Fitting a minibinder to a transglycosylase SLT domain

How does a small helical protein hold on to a surface where greasy side chains, charged groups and bare loop backbone lie side by side? Covering the greasy parts releases water, but any polar group buried along the way needs a new partner. That was the problem posed by this site on the transglycosylase SLT domain-containing protein of Adhaeribacter pallidiroseus.

The target sequence was: MPGILTTIILPMLKTSYYTPTASSANKEKLDSIEREFGQTIRMVADLTKVPYELILTTIFLESAGNKNTVSGGGALGLMQITLPTALDALVRENVKKRLGAGEIELLRNVLGTRLNNILAVKGIGGLPAGPGFIKSDLLNHVEVNILMGAIYLGQLLDEQKEGSTYRLDKVIARYNMGYYAFNKGKSLVGTAAQLVAKLPKEPSAYIQKLVGVNGVLLHYA

The starting minibinder, 92 residues long, was: MSKLEELYLYTVAMVDSVEQHEGFEEEKEKILKLLRKILEDFKKGKIDAKKFLKVLEEVKERIEKNPELKDVLLSKVLDAIFVAEEIIEEEQ

This is the structural model for those sequences.
């Protein structure tokens, strides 16, 4: 029964940004997202083994539950994932042989034979046999959007694990800013508070909104 | 997964994204030629991270001059550059 609170969240609770306040508007929005998308989020969490609460709160941070959101930089839908990120994430899972039958079925229902183009990439030398994801896959199919965002979160969780503990501050910052921008400068070690002080405004705000004062993940602690 | 395989897969994702982008056909073809050269060298076993880095830097310069391509590709090309730099550092 060690859940997200004991294995992932507890390091975040030691941040110096605690002020004991709660946002009822944030909780109401999170409840609204759960009412509309909770079944899909649960299904994807079960398939990917990414915590339900992390997927839910990422949807809140990225789109506030608005599935039609499109940003500058081509981020699409509930999880604000881009086409190249979705393709890269799926190809990596395929090469690592980490795609289960349920994930494949979910993707097949939407992509049809185009899924075969992505699955053709099995390692060095493999190329997609045609187009991979198209925008409608991620905008018009919430199950695909949430799945691809969760797969990406799972990859970030694996990469930002410190011993038996996950650095959710680094996970959400990397989700927002990407690998290069996050690692630029090579000195992003330290506490969540130190990262907030060093990172640009937007990823710093993501950390604070997730695990800082009124952090949305703490509603589920 | 090795860093070489990561670099390969980033390059595959970039090629797919450029091929799907509508418009800018002349500039897309220049970028695709550079990226496909990396993929061909991988296929032939001609793996040279310093050479790949030079190619990726030229891709970066080209996409930075085009706002729509920049929006789609810049983050991924920067990720690839970073991995190529890590490979070079590990070889020294």
């Amino acid at each position: 029964m060690p859940g997200i609170l004991t294995t992932i969240i507890l390091p975040m609770l030691k941040t110096s940004y605690y002020t004991p306040t709660a946002s009822s508007a944030n909780k109401e929005k999170l409840d609204s997202i759960e009412r509309e998308f909770g079944q899909t989020i649960r299904m994807v969490a079960d398939l990917t083994k990414v915590p339900y609460e992390l997927i839910l709160t990422t949807i809140f941070l990225e789109s506030a539950g608005n599935k039609n959101t499109v940003s500058g930089g081509g981020a699409l839908g509930l999880m604000q994932i881009t086409l190249p990120t979705a393709l890269d994430a799926l190809v990596r899972e395929n090469v690592k042989k980490r795609l289960g039958a349920g994930e494949i079925e979910l993707l097949r229902n939407v992509l049809g034979t185009r899924l075969n183009n992505i699955l053709a990439v099995k390692g060095i030398g493999g190329l997609p046999a045609g187009p991979g994801f198209i925008k409608s896959d991620l905008l018009n199919h919430v199950e695909v959007n949430i799945l691809m965002g969760a797969i990406y979160l799972g990859q970030l969780l694996d990469e930002q694990k410190e011993g038996s503990t996950y650095r959710l501050d680094k996970v959400i910052a990397r989700y927002n800013m990407g690998y290069y921008a996050f690692n630029k400068g090579k000195s992003l070690v330290g506490t969540a508070a130190q990262l907030v002080a060093k990172l640009p405004k937007e990823p710093s705000a993501y950390i604070q909104k997730l695990v800082g004062v009124n952090g949305v993940l703490l509603h589920y602690a | 997964m090795s860093k070489l395989e990561e670099l390969y897969l980033y390059t595959v994702a970039m090629v797919d994204s450029v091929e799907q982008h509508e418009g800018f056909e002349e500039e897309k073809e220049k970028i695709l030629k550079l990226l496909r050269k990396i993929l061909e060298d991988f296929k032939k076993g001609k793996i040279d991270a310093k050479k790949f880095l030079k190619v990726l830097e030229e891709v970066k310069e080209r996409i930075e001059k085009n706002p729509e391509l920049k929006d789609v590709l810049l983050s991924k090309v920067l990720d690839a550059i970073f991995v190529a730099e890590e490979i070079i550092e590990e070889e020294q």

No experiment stands behind these structures or binding outcomes; all are computed predictions.

The starting binder faced the target mainly through helices 1 and 4. Each trial added mutations to the best design so far, the incumbent, and was compared with it. Mutated positions always belong to the binder.

Trial 1 changed Y to A at position 10 and Q to S at position 20, both in helix 1. The predicted binding outlook was strongly negative. Y10 had rested on target D88 and R92, while Q20 had touched target P131 and hydrogen-bonded to the F133 backbone. The variant could not be placed reliably, perhaps because the shorter side chains no longer reached those partners.

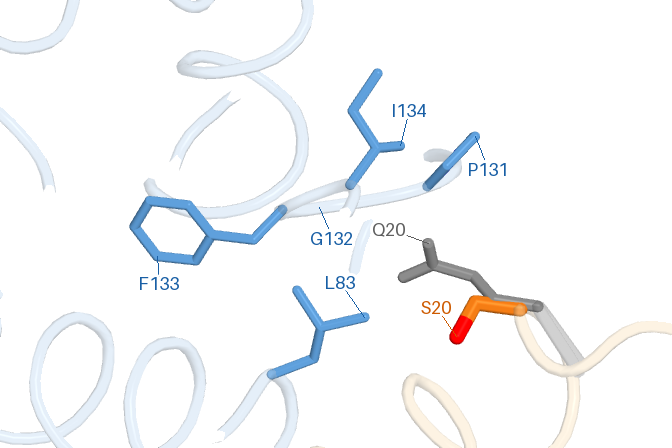
Q to S at position 20, overlaid on the earlier pose, with the old side chain gray, the new one orange and target residues including P131 and F133 blue. In every panel, a dashed line is a polar contact in that particular model; some don't hold up in repeat predictions, and the text doesn't count them.

Trial 2 changed L to K at position 4 and E to D at position 6, in helix 1. With this pair, the binder was expected to outbind the incumbent. Position 4 only grazed target I124 either way. E6 had leaned on target R92 with a backbone hydrogen bond, whereas the shorter D6 formed a salt bridge with it, the likelier source of the gain. Both mutations were carried forward.

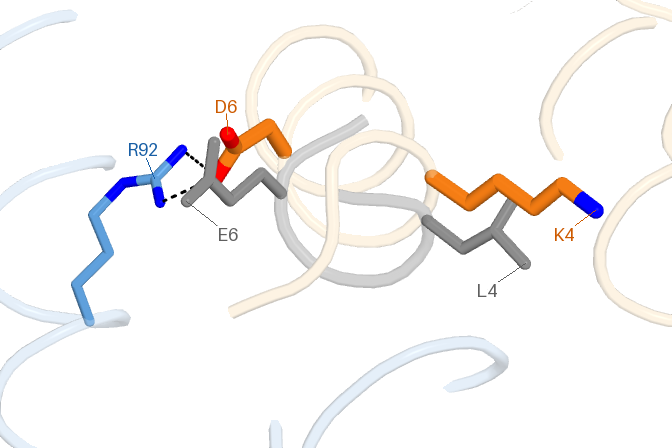
E to D at position 6 and L to K at position 4, with target R92.

Trial 3 changed D to S at position 6 and L to V at position 78, in helix 4. The modelled binder became far less sticky and had no dependable pose. L78 had made no lasting target contact in the incumbent, so suspicion fell on removing the negative charge beside target R92.

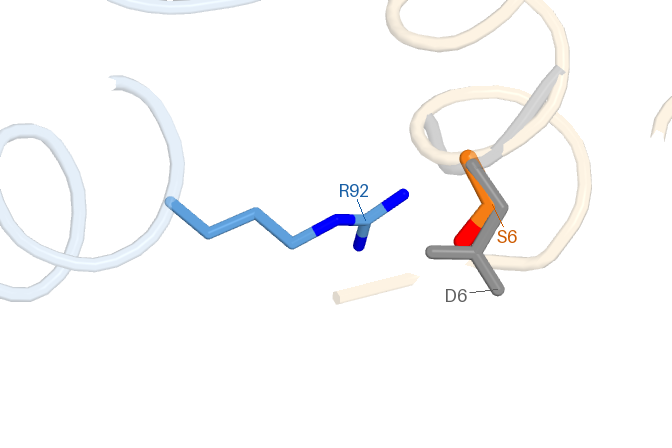
D to S at position 6, overlaid on the earlier pose beside target R92.

Trial 4 changed D to E at position 6 and Y to W at position 10. The pair badly hurt predicted binding. D6 had paired with target R92 and Y10 had lain against target D88, but now no convincing arrangement emerged. Since the starting design had accommodated E6, the bulky tryptophan seemed the larger problem.

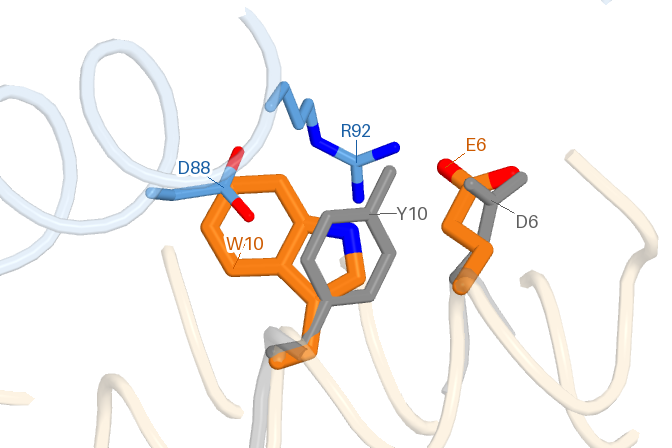
Y to W at position 10 and D to E at position 6, overlaid on the earlier pose near target D88 and R92.

Trial 5 changed L to H at position 9, in helix 1, and F to L at position 82, in helix 4. The computed interaction was strongly disfavoured. L9 had nestled against target V91 and R92, and F82 against target Y180 and K184. Neither replacement held a contact and the binder shifted, suggesting that a polar ring and a smaller side chain were poor substitutes for those hydrophobic anchors.

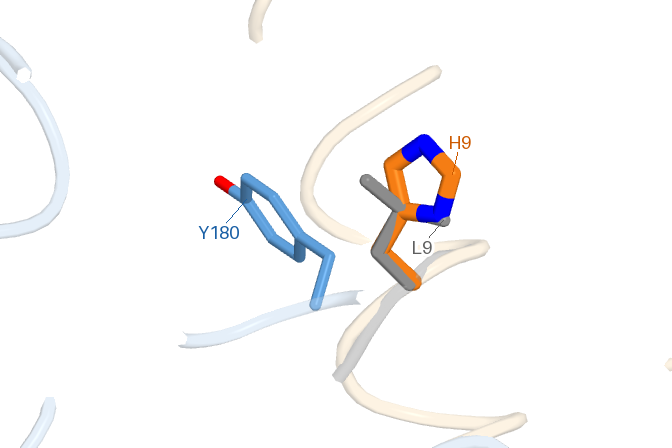
L to H at position 9, with target Y180 and the old binder overlaid on the new pose.

Trial 6 changed Y to K at position 10 and D to N at position 16, in helix 1. Predicted binding weakened. N16 preserved the aspartate's contact with target L87 and its hydrogen bond to the G132 backbone. K10, however, traded packing on target D88 for a position near the positive R92, making repulsion a plausible cause.

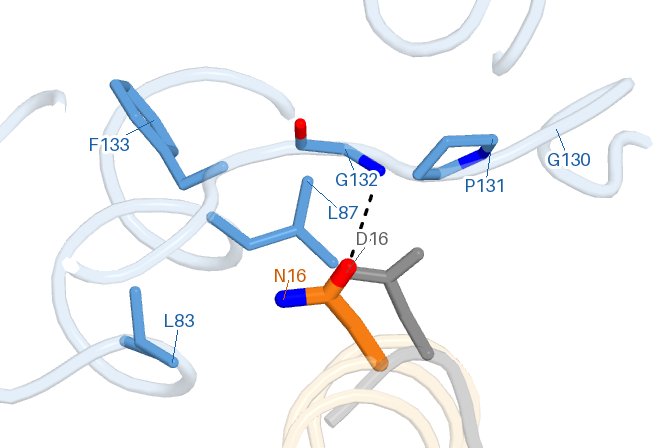
D to N at position 16, near target L87 and G132.

Trial 7 changed L to A at position 9 and D to E at position 79, in helix 4. The computed outlook was much poorer, with no trustworthy pose. Alanine probably could not fill leucine's place against target V91 and R92. D79 had hydrogen-bonded to the backbone of target Y180, a geometry that a longer side chain might upset.

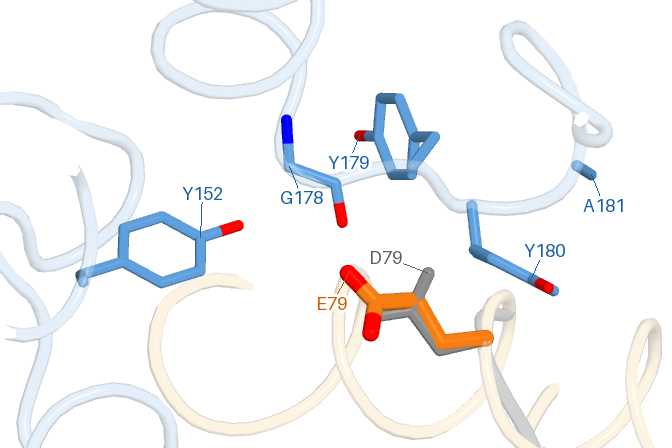
D to E at position 79, overlaid on the earlier pose near target Y179 and Y180.

Trial 8 changed L to A at position 9 and F to Q at position 82. This binder was predicted to fall far short of the incumbent, and its placement was uncertain. Both mutations removed hydrophobic bulk, which had covered target V91 and R92 on one side and Y180 and K184 on the other. Their separate costs could not be told apart.

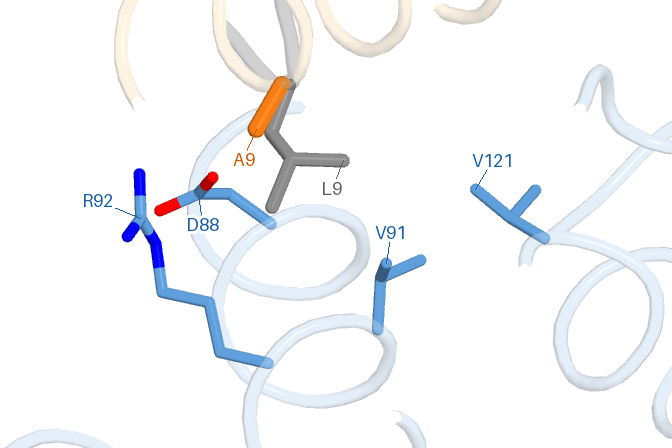
L to A at position 9, overlaid on the earlier pose near target V91 and R92.

Trial 9 changed Y to F at position 10 and V to I at position 55, in helix 3. In the model, the binder became stickier. F10 kept the contact with target D88 and also reached Y179 and Y180, while binder D6 gained a hydrogen bond to target Y180. Shedding the hydroxyl may have let the ring settle against those tyrosines. Position 55 stayed off the interface, though an effect within the binder remained possible. Both mutations joined the incumbent.

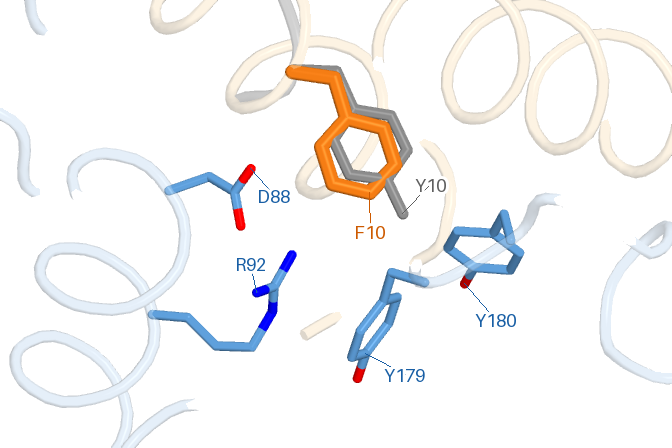
Y to F at position 10, among target D88, R92, Y179 and Y180.

Trial 10 changed D to G at position 79 and F to L at position 82. Together they severely hurt computed binding. D79 had hydrogen-bonded to the target backbone from Y179 to A181, whereas glycine merely brushed target F182. F82 had covered target Y180 and A181, but leucine met N183 instead. Helix 4 apparently lost both polar anchoring and aromatic packing.

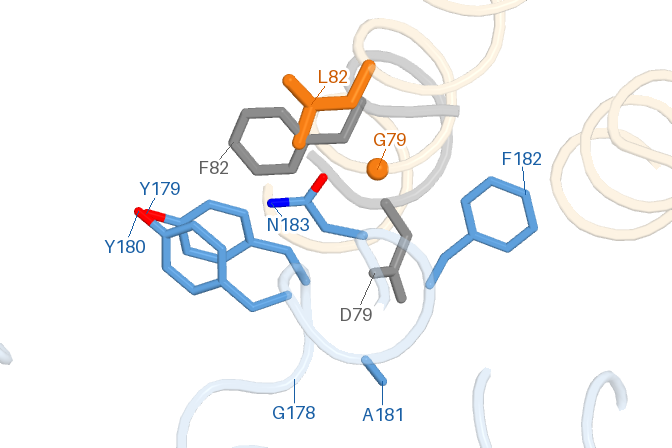
D to G at position 79 and F to L at position 82, along target G178 to N183.

Trial 11 changed K to I at position 4 and S to Y at position 17, in helix 1. The predicted interaction was disfavoured. Position 4 still only skimmed target I124, and Y17 added target L83 to serine's contact with P84. These local contacts did not explain the decline, although elsewhere binder Y8 lost packing against target G123 and G126.

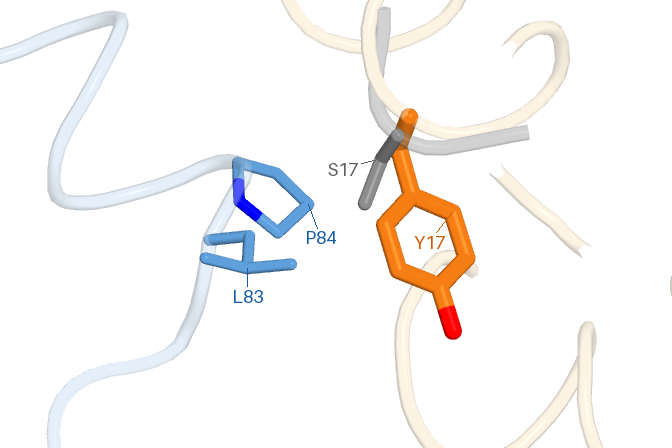
S to Y at position 17, beside target L83 and P84.

Trial 12 changed L to I at position 9 and S to Y at position 17. Predicted binding improved. I9 retained leucine's target partners, D88, V91 and R92, and Y17 again spanned target L83 and P84. Because the tyrosine had also appeared in trial 11, the difference lay in having isoleucine at 9, keeping lysine at 4, or both. This variant became the incumbent.

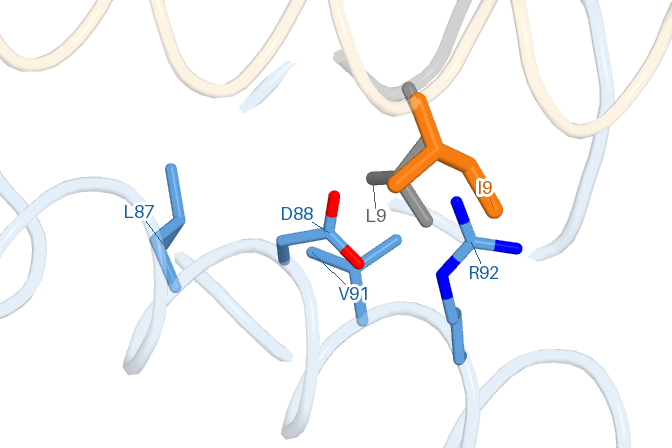
L to I at position 9, near target D88, V91 and R92.

Trial 13 changed V to S at position 12, in helix 1, and F to L at position 82. The modelled outlook was sharply negative. Serine lost valine's contact with target P128. Leucine held only target Y180, where phenylalanine had also reached Y179, N183 and K184. Both places seemed to need more nonpolar surface.

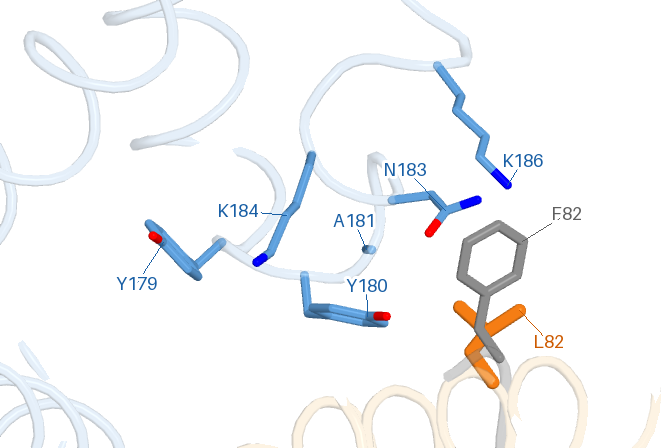
F to L at position 82, near target Y179, Y180, N183 and K184.

Trial 14 changed V to E at position 72 and E to A at position 86, in helix 4. The binder was expected to underperform the incumbent. V72 had sat against target P84, while glutamate lay against target G74 instead. Alanine could not make the hydrogen bond from E86 to target Y179. Either loss could have mattered.

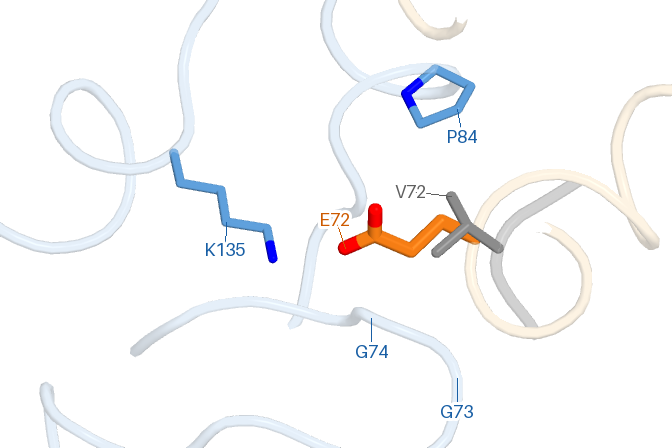
V to E at position 72, near target G74 and P84.

Trial 15 changed E to I at position 5, in helix 1, and Y to L at position 17. The modelled binder was much less sticky. Position 5 still touched target I124, but L17 kept only target P84 and gave up L83. Binder M1 and V72 also lost packing, so the damage may have spread beyond the missing ring.

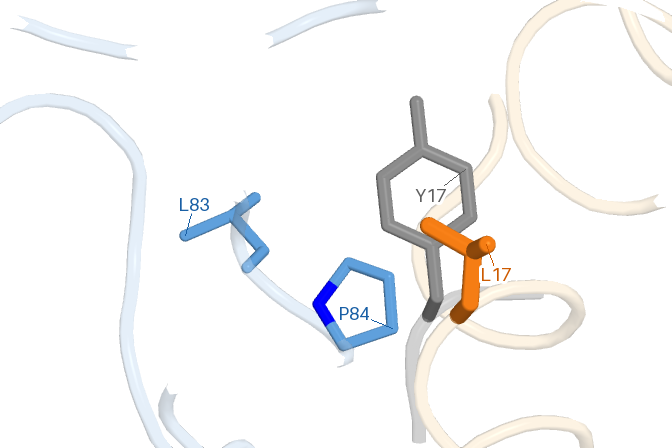
Y to L at position 17, beside target L83 and P84.

Trial 16 changed F to I at position 10 and E to K at position 89, in helix 4. The pair neither helped nor hurt predicted binding appreciably, and the incumbent stayed. By now F10 only grazed target D88 and R92, as did isoleucine. K89 lost the salt bridge to target K186, which was either dispensable or offset by new packing around target P84, T85 and D88.

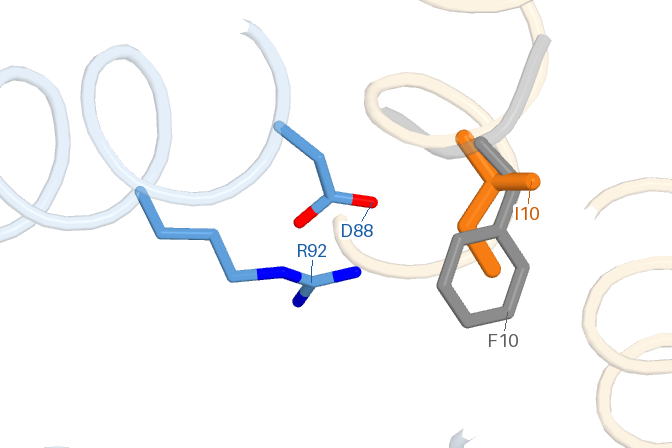
F to I at position 10, near target D88 and R92.

Trial 17 changed I to K at position 9 and A to P at position 13. The computed interaction was heavily disfavoured, with no reliable pose. Lysine put a charge where isoleucine had fitted against target D88, V91 and R92. Proline, which lacks a backbone amide hydrogen, may have distorted helix 1 where alanine had met target P84.

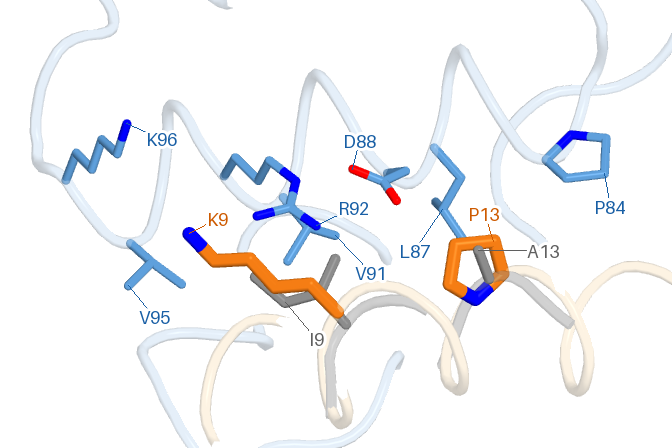
A to P at position 13 and I to K at position 9, overlaid on the earlier pose near target P84, V91 and R92.

Trial 18 changed Y to F at position 8 and V to G at position 12, in helix 1. Predicted binding weakened. F8 still touched target I124 but had no hydroxyl to bond with the backbone of G125 and G126. Glycine gave up target P128, so both mutations probably loosened the hold on the same loop.

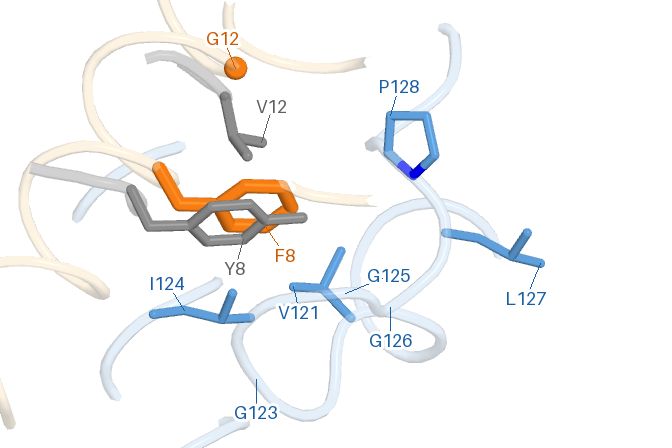
Y to F at position 8 and V to G at position 12, along target G123 to P128.

The best design overall came from trial 12, with a confidently modelled interface and a far better predicted standing than the start. It carried K4, D6, I9, F10, Y17 and I55.

Its sequence was: MSKKEDLYIFTVAMVDYVEQHEGFEEEKEKILKLLRKILEDFKKGKIDAKKFLKILEEVKERIEKNPELKDVLLSKVLDAIFVAEEIIEEEQ

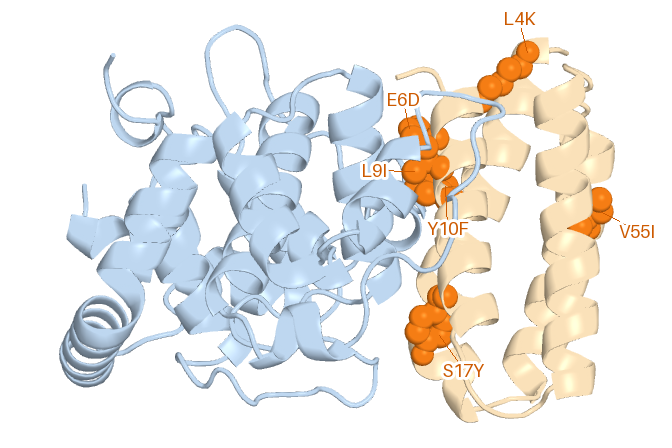
The final complex, with the target pale blue, the binder pale orange and side chains that differ from the start as orange spheres.

So what did this target want? Mutations came in pairs, so the individual preferences are inferences. On binder helix 1, the predictions favoured a short acid at 6 for target R92, tyrosine at 8 for the exposed loop backbone, and branched hydrophobic residues at 9 and 12 for target V91 and P128. They favoured alanine at 13 and tyrosine at 17 against target P84, with binder D16 and Q20 bonding to loop backbone. Position 10 suited phenylalanine and appeared to tolerate isoleucine.

On helix 4, the predictions favoured valine at 72, aspartate at 79 for the backbone of target Y180, phenylalanine at 82 across the target's tyrosines, and a hydrogen-bonding residue at 86. They argued against shrinking the hydrophobic anchors or making them polar, putting alanine or tryptophan at 10, bringing positive charge near target R92, and placing proline or glycine in the contact helices.